# Reshaping a minibinder against 5-formyltetrahydrofolate cyclo-ligase

## The target and its site

The target is 5-formyltetrahydrofolate cyclo-ligase from Bacteroidota, an enzyme of folate metabolism that uses ATP to convert 5-formyltetrahydrofolate to 5,10-methenyltetrahydrofolate. The sequence used here may be one domain of it.

Target sequence: MDKKELRKYIRELKKKYTQEERRLLSLEVWKKLEQDKHFQQAKIILAYWSLEDELYTHDFIKRWSREKIFLLPCVKGGELELRYFDGEEKLCPGEGYAIPEPVGEVFTDFDRIDLILVPGMAFDEAGNRLGRGKGYYDKILQNCKAYKIGVCFAFQFVEEVPTEPHDIRMDAVMK

The binder is a 65-residue helical minibinder.

Starting design: QKSDLSDEEFEEKKNKARDAYREYFKSGDLALYDQAMAHMAEFTGKEKYNLIDEFTKEFEKEADQ

Here is the predicted structure of the unmutated complex.
């Protein structure tokens, strides 16, 4: 199964779950992550503000933002930036909105990031990741040496993800 | 970006965070790091990042004396 076919297969599987089911499944994944030593020790975490069909991050980030510094990716003027998460009310609208608001200050000390929580379409046991096909996270992953945890629903964990020579592997997958 | 706290409220929370961070610096106990961060929960991420760096430098200097 090639990358395009696997993305289509996963998109069809996602349709079988309601939002409420996805939120319950997400909670189980976060419970596992909370027991992980890399998360417990992490002080500066790059995460993502989940889309409707992704592993749900919003409450997890808000809960832990009291004790950890979270960064979120933001696209502004076609450029990828990392910004501090300073509360939901300060989130930047995504591209395509008329007036983006800053999520927080721009963060540039990439070597100080302890942990990246990485979304994807699919993951495998070797830590290979299939993205949405936009190259968005590939740039982050290539430029950041932090420990990388792929986070996904159990149905996104597959036997084998097709790879290319420059694909970045996850250090772990949490499902 | 500055939190919405008054200068007095900011300094009170900063001082509580410094005290907890000092104990973290001595012991390495992550629960004390988490306490320091919780005292600064209303600060921006940049404020927290800069203050942790400031506290670390402060306590390194004290340890060297």
């Amino acid at each position: 199964m090639d990358k395009k076919e696997l993305r289509k297969y996963i998109r069809e599987l996602k349709k079988k779950y309601t939002q409420e089911e996805r939120r319950l499944l997400s909670l189980e994944v976060w419970k596992k992550l909370e027991q992980d030593k890399h998360f417990q020790q992490a002080k500066i975490i790059l995460a993502y503000w989940s889309l409707e069909d992704e592993l749900y991050t919003h409450d997890f980030i808000k809960r832990w933002s009291r004790e950890k510094i979270f960064l979120l990716p933001c696209v502004k003027g076609g450029e990828l930036e990392l910004r501090y998460f300073d509360g939901e009310e300060k989130l930047c609208p995504g591209e395509g909105y008329a007036i983006p608001e800053p999520v927080g200050e721009v963060f540039t000390d990439f070597d100080r990031i302890d942990l990246i929580l990485v979304p994807g379409m699919a993951f495998d046991e070797a830590g290979n990741r299939l993205g949405r096909g936009k190259g968005y996270y590939d740039k982050i992953l290539q430029n950041c040496k932090a420990y990388k945890i792929g986070v996904c629903f159990a149905f996104q964990f597959v036997e084998e993800v097709p790879t290319e020579p420059h694909d970045i592997r996850m250090d772990a997958v949490m499902k | 970006q500055k939190s919405d706290l008054s200068d007095e409220e900011f300094e009170e929370k900063k001082n509580k965070a410094r005290d907890a961070y000092r104990e973290y610096f001595k012991s390495g106990d992550l629960a004390l790091y988490d306490q320091a961060m919780a005292h600064m929960a209303e600060f921006t991420g940049k404020e927290k990042y800069n203050l942790i760096d400031e506290f670390t430098k402060e306590f390194e200097k004290e340890a060297d004396q």

Every structure and every binding effect below is computed; no binder described here has been made or tested.

The site mixes charge with grease. Target Lys43, Arg66, Lys68 and Arg112 are basic, Glu67, Asp86, Glu105 and Asp109 are acidic, and Ile44, Ile69, Tyr84 and Phe107 offer hydrophobic surface. In the starting design, helix 1 reaches Lys43 through Tyr24. Helix 2 lies along Gln41, Lys43, Glu67 and Ile69, and helix 3 covers the ground from Ser65 to Arg112, with Tyr49 making the most contacts.

## The helix 2–helix 3 turn and the face of helix 3

The first mutant combines D34H and G45W. Asp34, on helix 2, sits close to target Glu67, a like charge; Gly45, at the start of helix 3, hydrogen-bonds through its backbone to target Asp86. Adding D34H and G45W to the binder should make binding much weaker, so the starting design remains the running best. The model finds no reliable placement for this mutant, so its contacts cannot be read. Tryptophan's bulk may crowd the turn, though the two substitutions are not separated.

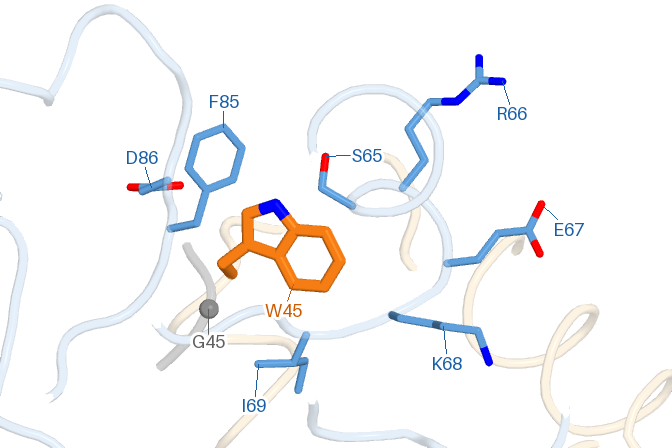
Close-up of G45W near target Arg66, Glu67 and Asp86, with the old side chain gray, the new one orange and the target's residues blue. Only one of the repeated predictions is pictured each time, with dashes for its possible hydrogen bonds; some don't hold up in repeat predictions, and the text doesn't count them.

The next mutant carries Y24F and K46R. Tyr24 hydrogen-bonds to target Lys43, and Lys46, on helix 3, lies against target Tyr84 and Glu105. Under Y24F and K46R, the predicted affinity moves sharply downward, and neither substitution is kept. Again the model commits to no pose. K46R preserves the positive charge, whereas Y24F removes the hydroxyl that met Lys43, which may be the costlier change.

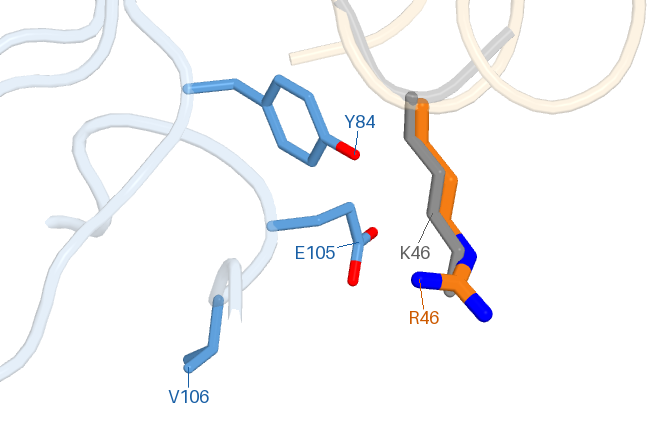
Close-up of K46R, laid onto the earlier design's pose, with target Tyr84 and Glu105.

K46L and K48T come together in the following mutant. Lys46 is the residue beside Tyr84 and Glu105; the side chain of Lys48 hydrogen-bonds to the backbone of target Ser65. The binder carrying both is predicted to underperform the running best by a wide margin, and the running best stands. No dependable interface emerges to inspect. Both substitutions remove a positive charge, and at position 46 that charge lies near an acidic residue, so its loss plausibly hurts.

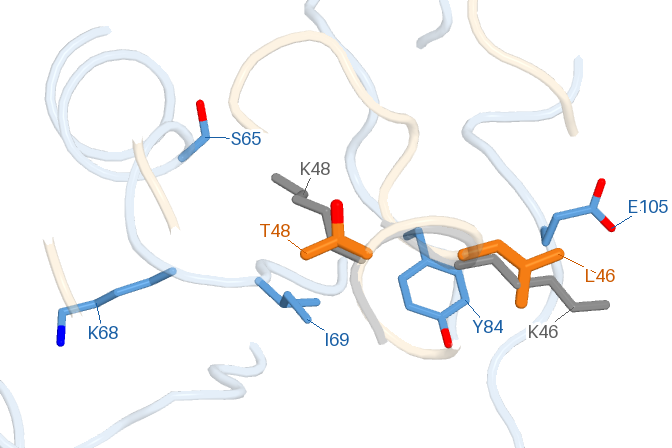
Close-up of K48T and K46L, laid onto the earlier design's pose, with target Ser65, Tyr84 and Glu105.

G45D and Y49A return to the turn and the middle of helix 3. Gly45 offers its backbone to Asp86, while Tyr49 covers target Ile44, Tyr84, Phe107, Asp109 and Arg112 and hydrogen-bonds to the last two. Carrying G45D and Y49A, the binder is expected to bind far worse than the running best, which is unchanged. Its position on the target is left unresolved. Alanine gives up the whole aromatic ring, and G45D brings a negative charge towards Asp86; either could contribute.

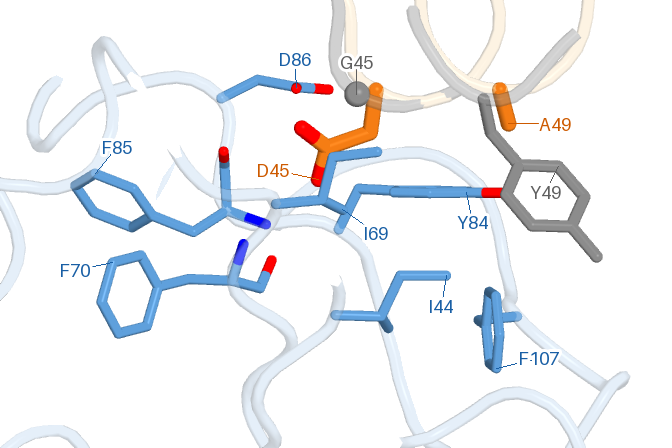
Close-up of Y49A and G45D, laid onto the earlier design's pose, with target Ile44, Tyr84, Asp86 and Phe107.

M37K and A41D alter helix 2 and the loop after it. Met37 rests on target Glu67 and Ile69, and Ala41 touches target Arg66. Adding M37K and A41D to the binder should make binding much weaker, and both are set aside. The predicted pose is too uncertain to show new contacts. Aspartate would seem to suit Arg66 on charge alone, so the likelier problem is a charged lysine replacing a hydrophobic side chain beside Ile69.

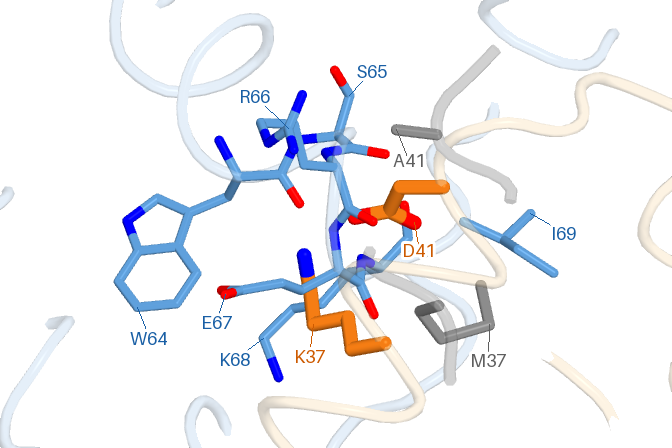
Close-up of M37K and A41D, laid onto the earlier design's pose, with target Arg66, Glu67 and Ile69.

## The Lys43 contact and the centre of helix 3

Y33L is a single substitution on helix 2, where Tyr33 lies against target Lys43. Under Y33L, the predicted affinity of this binder moves upward, and the mutant becomes the running best. Leu33 keeps the Lys43 contact, Leu30 now also reaches target Gln40, and Ile52 reaches Lys43. Tyr24 loses its hydrogen bond to Lys43, and Asp34 no longer sits close to Glu67. The smaller leucine may let neighbouring residues approach more closely.

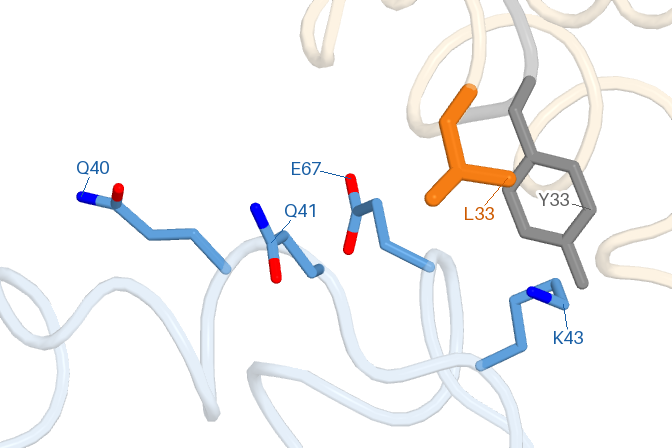
Close-up of Y33L with target Gln40, Gln41, Lys43 and Glu67.

L30V and Y49F are then tried together. Leu30 touches target Gln40 and Gln41; Tyr49 has its broad contact with Ile44, Tyr84, Phe107, Asp109 and Arg112, plus two hydrogen bonds. The binder carrying both is predicted to outperform the running best, and it takes over that role. Val30 keeps both glutamines, and Phe49 keeps all five neighbours without the hydrogen bonds. The aromatic ring thus seems to matter more than the hydroxyl, although the gain belongs to the pair.

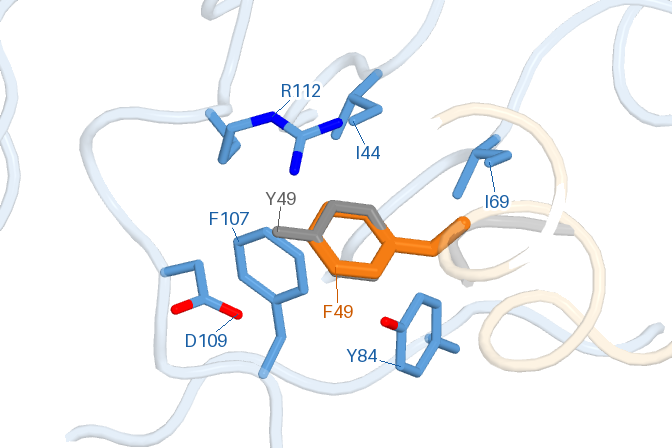
Close-up of Y49F with target Ile44, Tyr84, Phe107, Asp109 and Arg112.

## The helix 2 edge along Gln40 to Lys43

V30M and L33F both enlarge side chains on this edge. Val30 touches Gln40 and Gln41, and Leu33 covers Lys43. Carrying V30M and L33F, the binder is expected to bind worse than the running best, which is retained. Met30 trades Gln40 for Lys43, and Phe33 stays on Lys43. Tyr24 regains its hydrogen bond to Lys43, and Asp34 forms a salt bridge with target Lys68 while nearing Glu67 again. These added contacts do not explain the loss; extra bulk is one possibility.

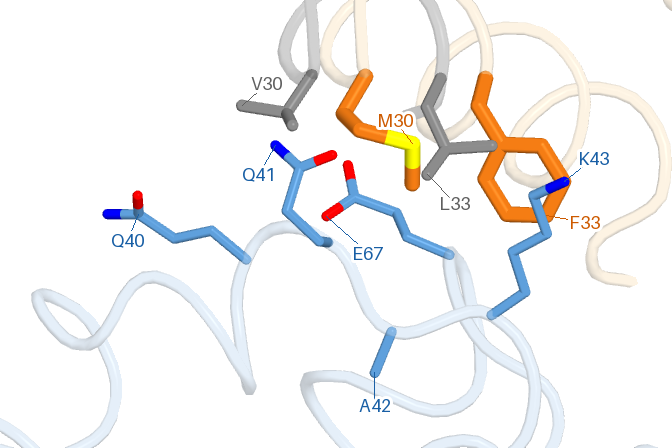
Close-up of V30M and L33F with target Gln40, Gln41, Lys43 and Glu67.

D7P joins L33F in the next mutant. Asp7, on helix 1, has no steady target contact, and Leu33 again lies on Lys43. Adding D7P and L33F to the binder should make binding much weaker, so neither is carried forward. Pro7 also stays clear of the target, and Phe33 brings the same Tyr24 and Asp34 contacts as before. Proline tends to disrupt helices, which may add to any cost of Phe33.

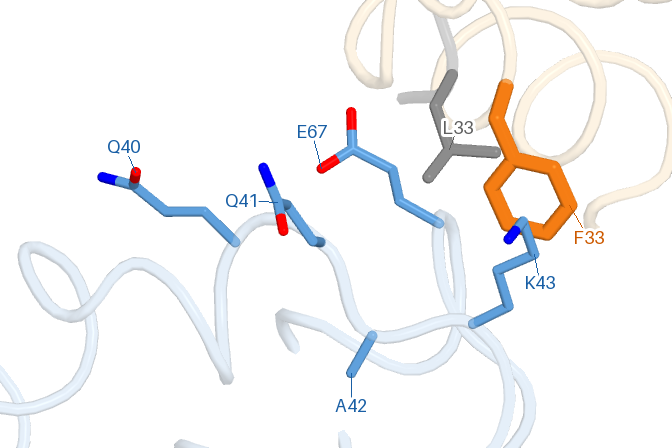
Close-up of L33F with target Gln40, Gln41, Lys43 and Glu67.

Y24H changes the helix 1 residue that, in the running best, rests on Lys43 without a hydrogen bond. Under Y24H, the predicted affinity moves downward, and Tyr24 is kept. His24 has no steady contact with the target, even though Asp34 gains a salt bridge with Lys68. Histidine's smaller ring probably covers Lys43 less well.

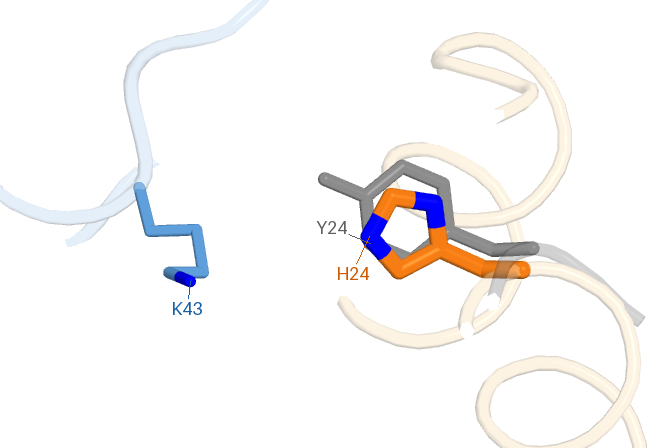
Close-up of Y24H with target Lys43.

L33F now appears alone, again replacing the leucine on Lys43. The binder carrying it is predicted to underperform the running best by a wide margin, and Leu33 stays. Phe33 still touches Lys43, Tyr24 hydrogen-bonds there too, and Asp34 pairs with Lys68 near Glu67. The contact list looks richer, so it does not account for the drop; a large aromatic ring may simply fit poorly here, as the gain from Y33L also suggests.

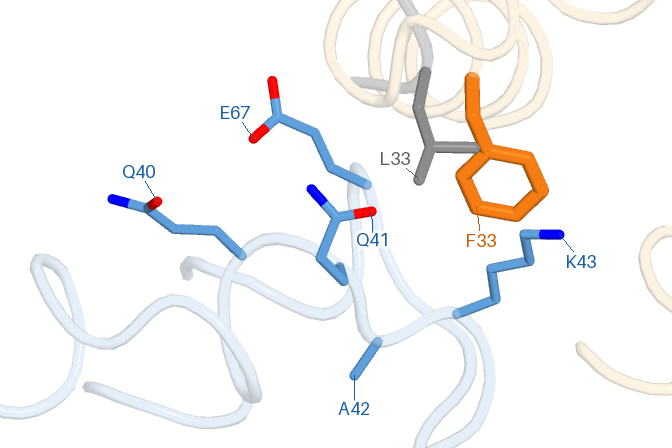
Close-up of L33F with target Gln40, Gln41, Lys43 and Glu67.

## The Arg66 loop and the Arg112 end

A41I enlarges the loop residue that touches Arg66. Carrying A41I, the binder is expected to bind worse than the running best, and Ala41 remains. Ile41 still meets Arg66, so the contacts offer no clear explanation, though the added bulk may be unwelcome.

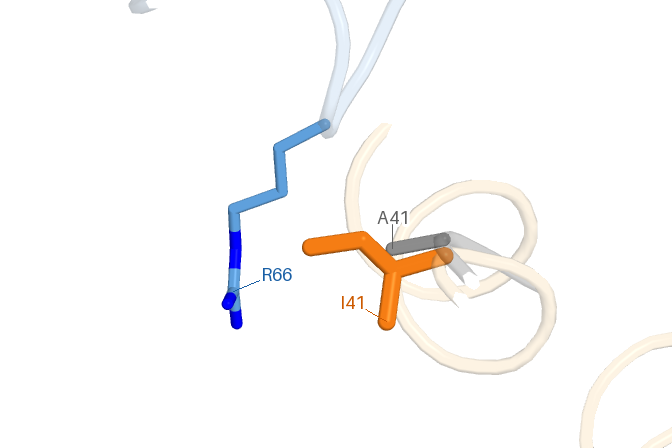
Close-up of A41I with target Arg66.

A20V and D53N pair a helix 1 residue that has no steady target contact with a helix 3 residue that forms a salt bridge with Arg112. Adding A20V and D53N to the binder should make binding tighter, and both enter the running best. Val20 still makes no steady contact, Asn53 hydrogen-bonds to Arg112, and Tyr24 recovers its hydrogen bond to Lys43. That recovered bond may help, but the credit cannot be divided between the substitutions.

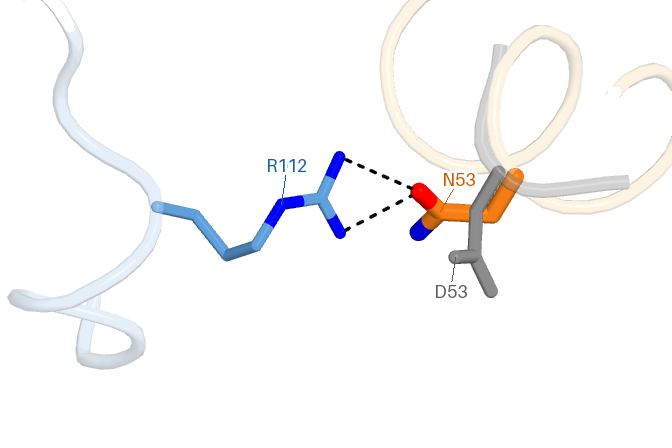
Close-up of D53N with target Arg112.

## Asp34, Tyr24 and their neighbours

D34V and K46L are combined next. In the running best, Asp34 now lies against Glu67 and forms a salt bridge with Lys68, and Lys46 contacts Tyr84 and Glu105. Under D34V and K46L, the predicted affinity moves sharply downward, and both are dropped. The interface can no longer be placed with confidence. As in the earlier mutant with K46L, a positive charge near Glu105 is lost, but here too a second change clouds the reading.

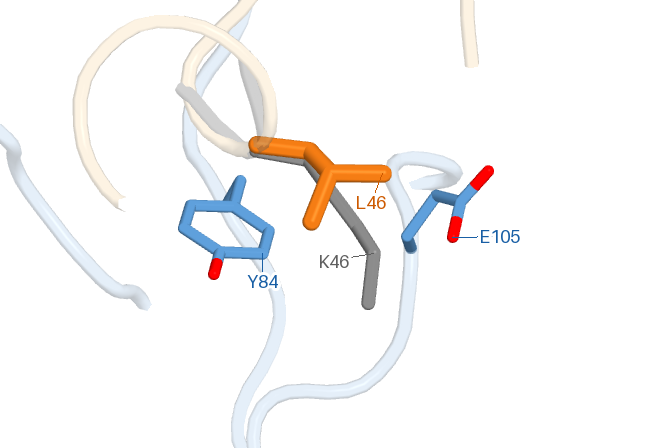
Close-up of K46L, laid onto the earlier design's pose, with target Tyr84 and Glu105.

Y24H and L33F now change both residues on Lys43: Tyr24, with its contact and hydrogen bond, and Leu33. The binder carrying both is predicted to underperform the running best by a wide margin, and the original pair is retained. The model gives no trustworthy pose. Changing two neighbours on the same lysine may weaken a shared anchor.

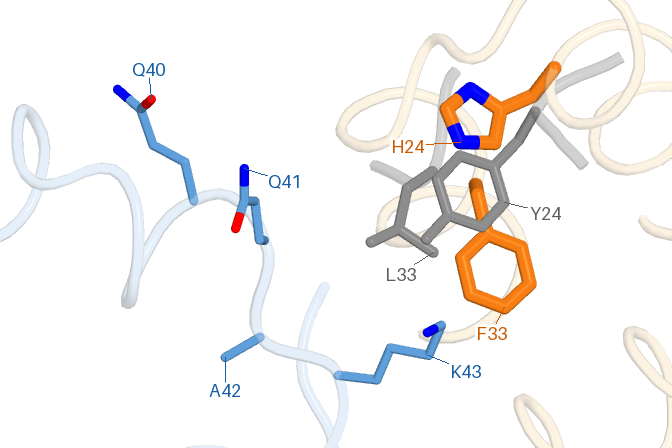
Close-up of L33F and Y24H, laid onto the earlier design's pose, with target Gln40, Gln41 and Lys43.

D34A isolates position 34, removing the side chain that contacts Glu67 and pairs with Lys68. Carrying D34A, the binder is expected to bind about like the running best, which is left as it is. Ala34 has only a marginal contact with Glu67. The salt bridge may add little overall because the same aspartate also lies near a like charge.

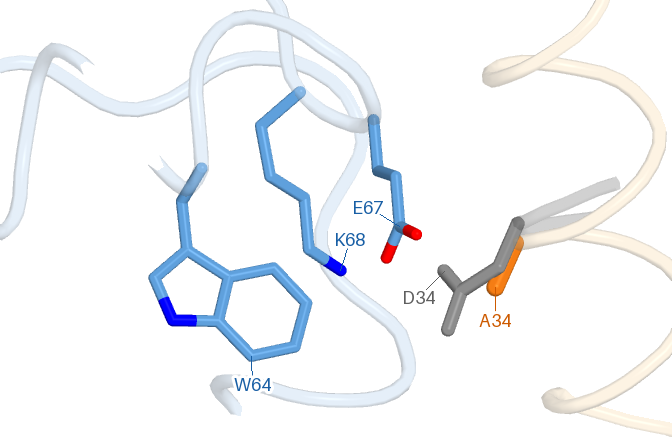
Close-up of D34A with target Trp64, Glu67 and Lys68.

Y21H and A41P link helix 1 to the loop. Tyr21 lies on Lys43, and Ala41 touches Arg66. Adding Y21H and A41P to the binder should make binding much weaker, and neither is adopted. His21 loses its target contact and Tyr24 its hydrogen bond to Lys43, while Pro41 stays on Arg66 and Thr44 gains Asp86. Reduced aromatic cover on Lys43 is a plausible cause, but proline's rigidity could also matter.

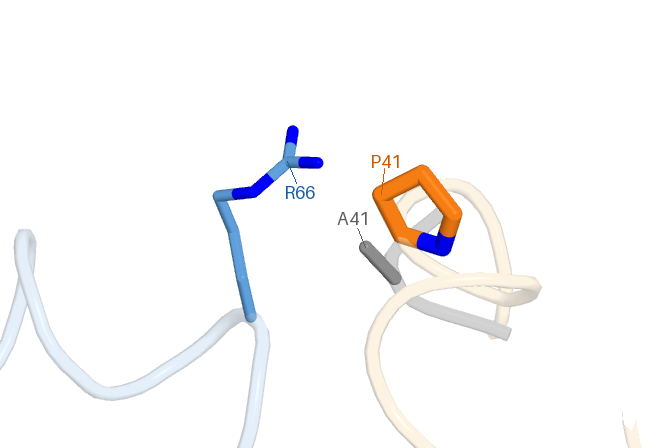
Close-up of A41P with target Arg66.

V30M is tested by itself, replacing the valine on Gln40 and Gln41. Under V30M, the predicted affinity moves sharply downward, and Val30 stays. Met30 keeps Gln41 but loses Gln40. The longer, more flexible side chain may suit this edge less well than compact valine.

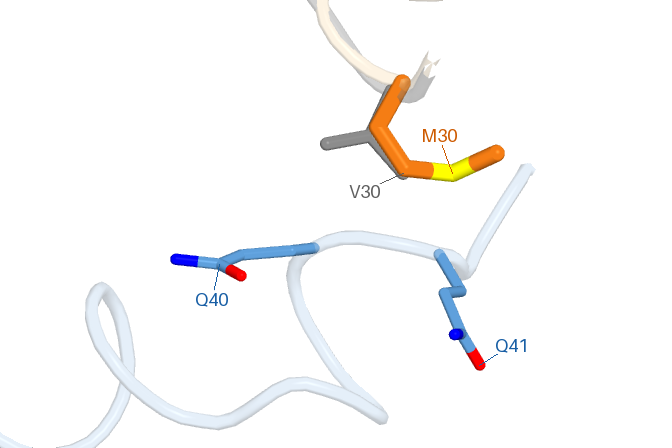
Close-up of V30M with target Gln40 and Gln41.

Y24H returns alone, now in a background where Tyr24 both covers Lys43 and hydrogen-bonds to it. The binder carrying it is predicted to underperform the running best by a wide margin, so Tyr24 remains. The pose is no longer confident. The drop is larger than when Y24H was first tried, perhaps because there is now a hydrogen bond to lose.

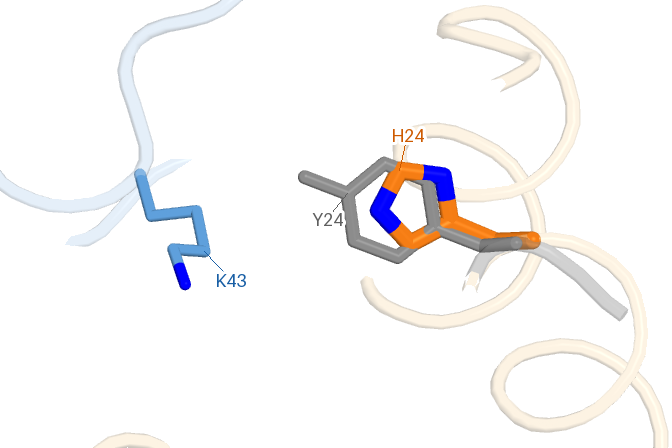
Close-up of Y24H with target Lys43.

## The resulting design

The overall best is the mutant that introduced A20V and D53N, which also carries Y33L, L30V and Y49F. It is predicted to bind far better than the starting design, through a confidently modelled interface.

Final design: QKSDLSDEEFEEKKNKARDVYREYFKSGDVALLDQAMAHMAEFTGKEKFNLINEFTKEFEKEADQ

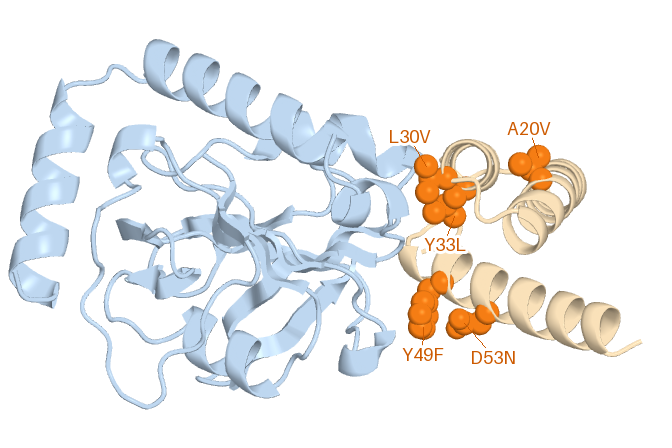
The whole final complex, with the target pale blue, the binder pale orange and the side chains that differ from the start shown as orange spheres.

## What this target wants from a binder

The predictions favor a compact, mostly hydrophobic helix 2 edge: valine at 30 and leucine at 33, with methionine at 30 and aromatic rings at 33 best avoided. They favor tyrosine at 24 over Lys43, since histidine does worse there both times it is tried alone. Tyr21 probably supports the same contact, although its only test includes a second change.

On helix 3, position 49 appears to need an aromatic ring, and phenylalanine suffices without the hydroxyl. Lysines at 46 and 48, glycine at 45 and methionine at 37 are the safer choices, but every test of them is a combination. Asparagine at 53 is compatible with Arg112, its own share of the gain unknown. Small alanine suits position 41 better than isoleucine, while position 34 tolerates alanine and needs no charge. A richer contact list is not a reliable guide here: Phe33 gains polar contacts and is still predicted to bind worse.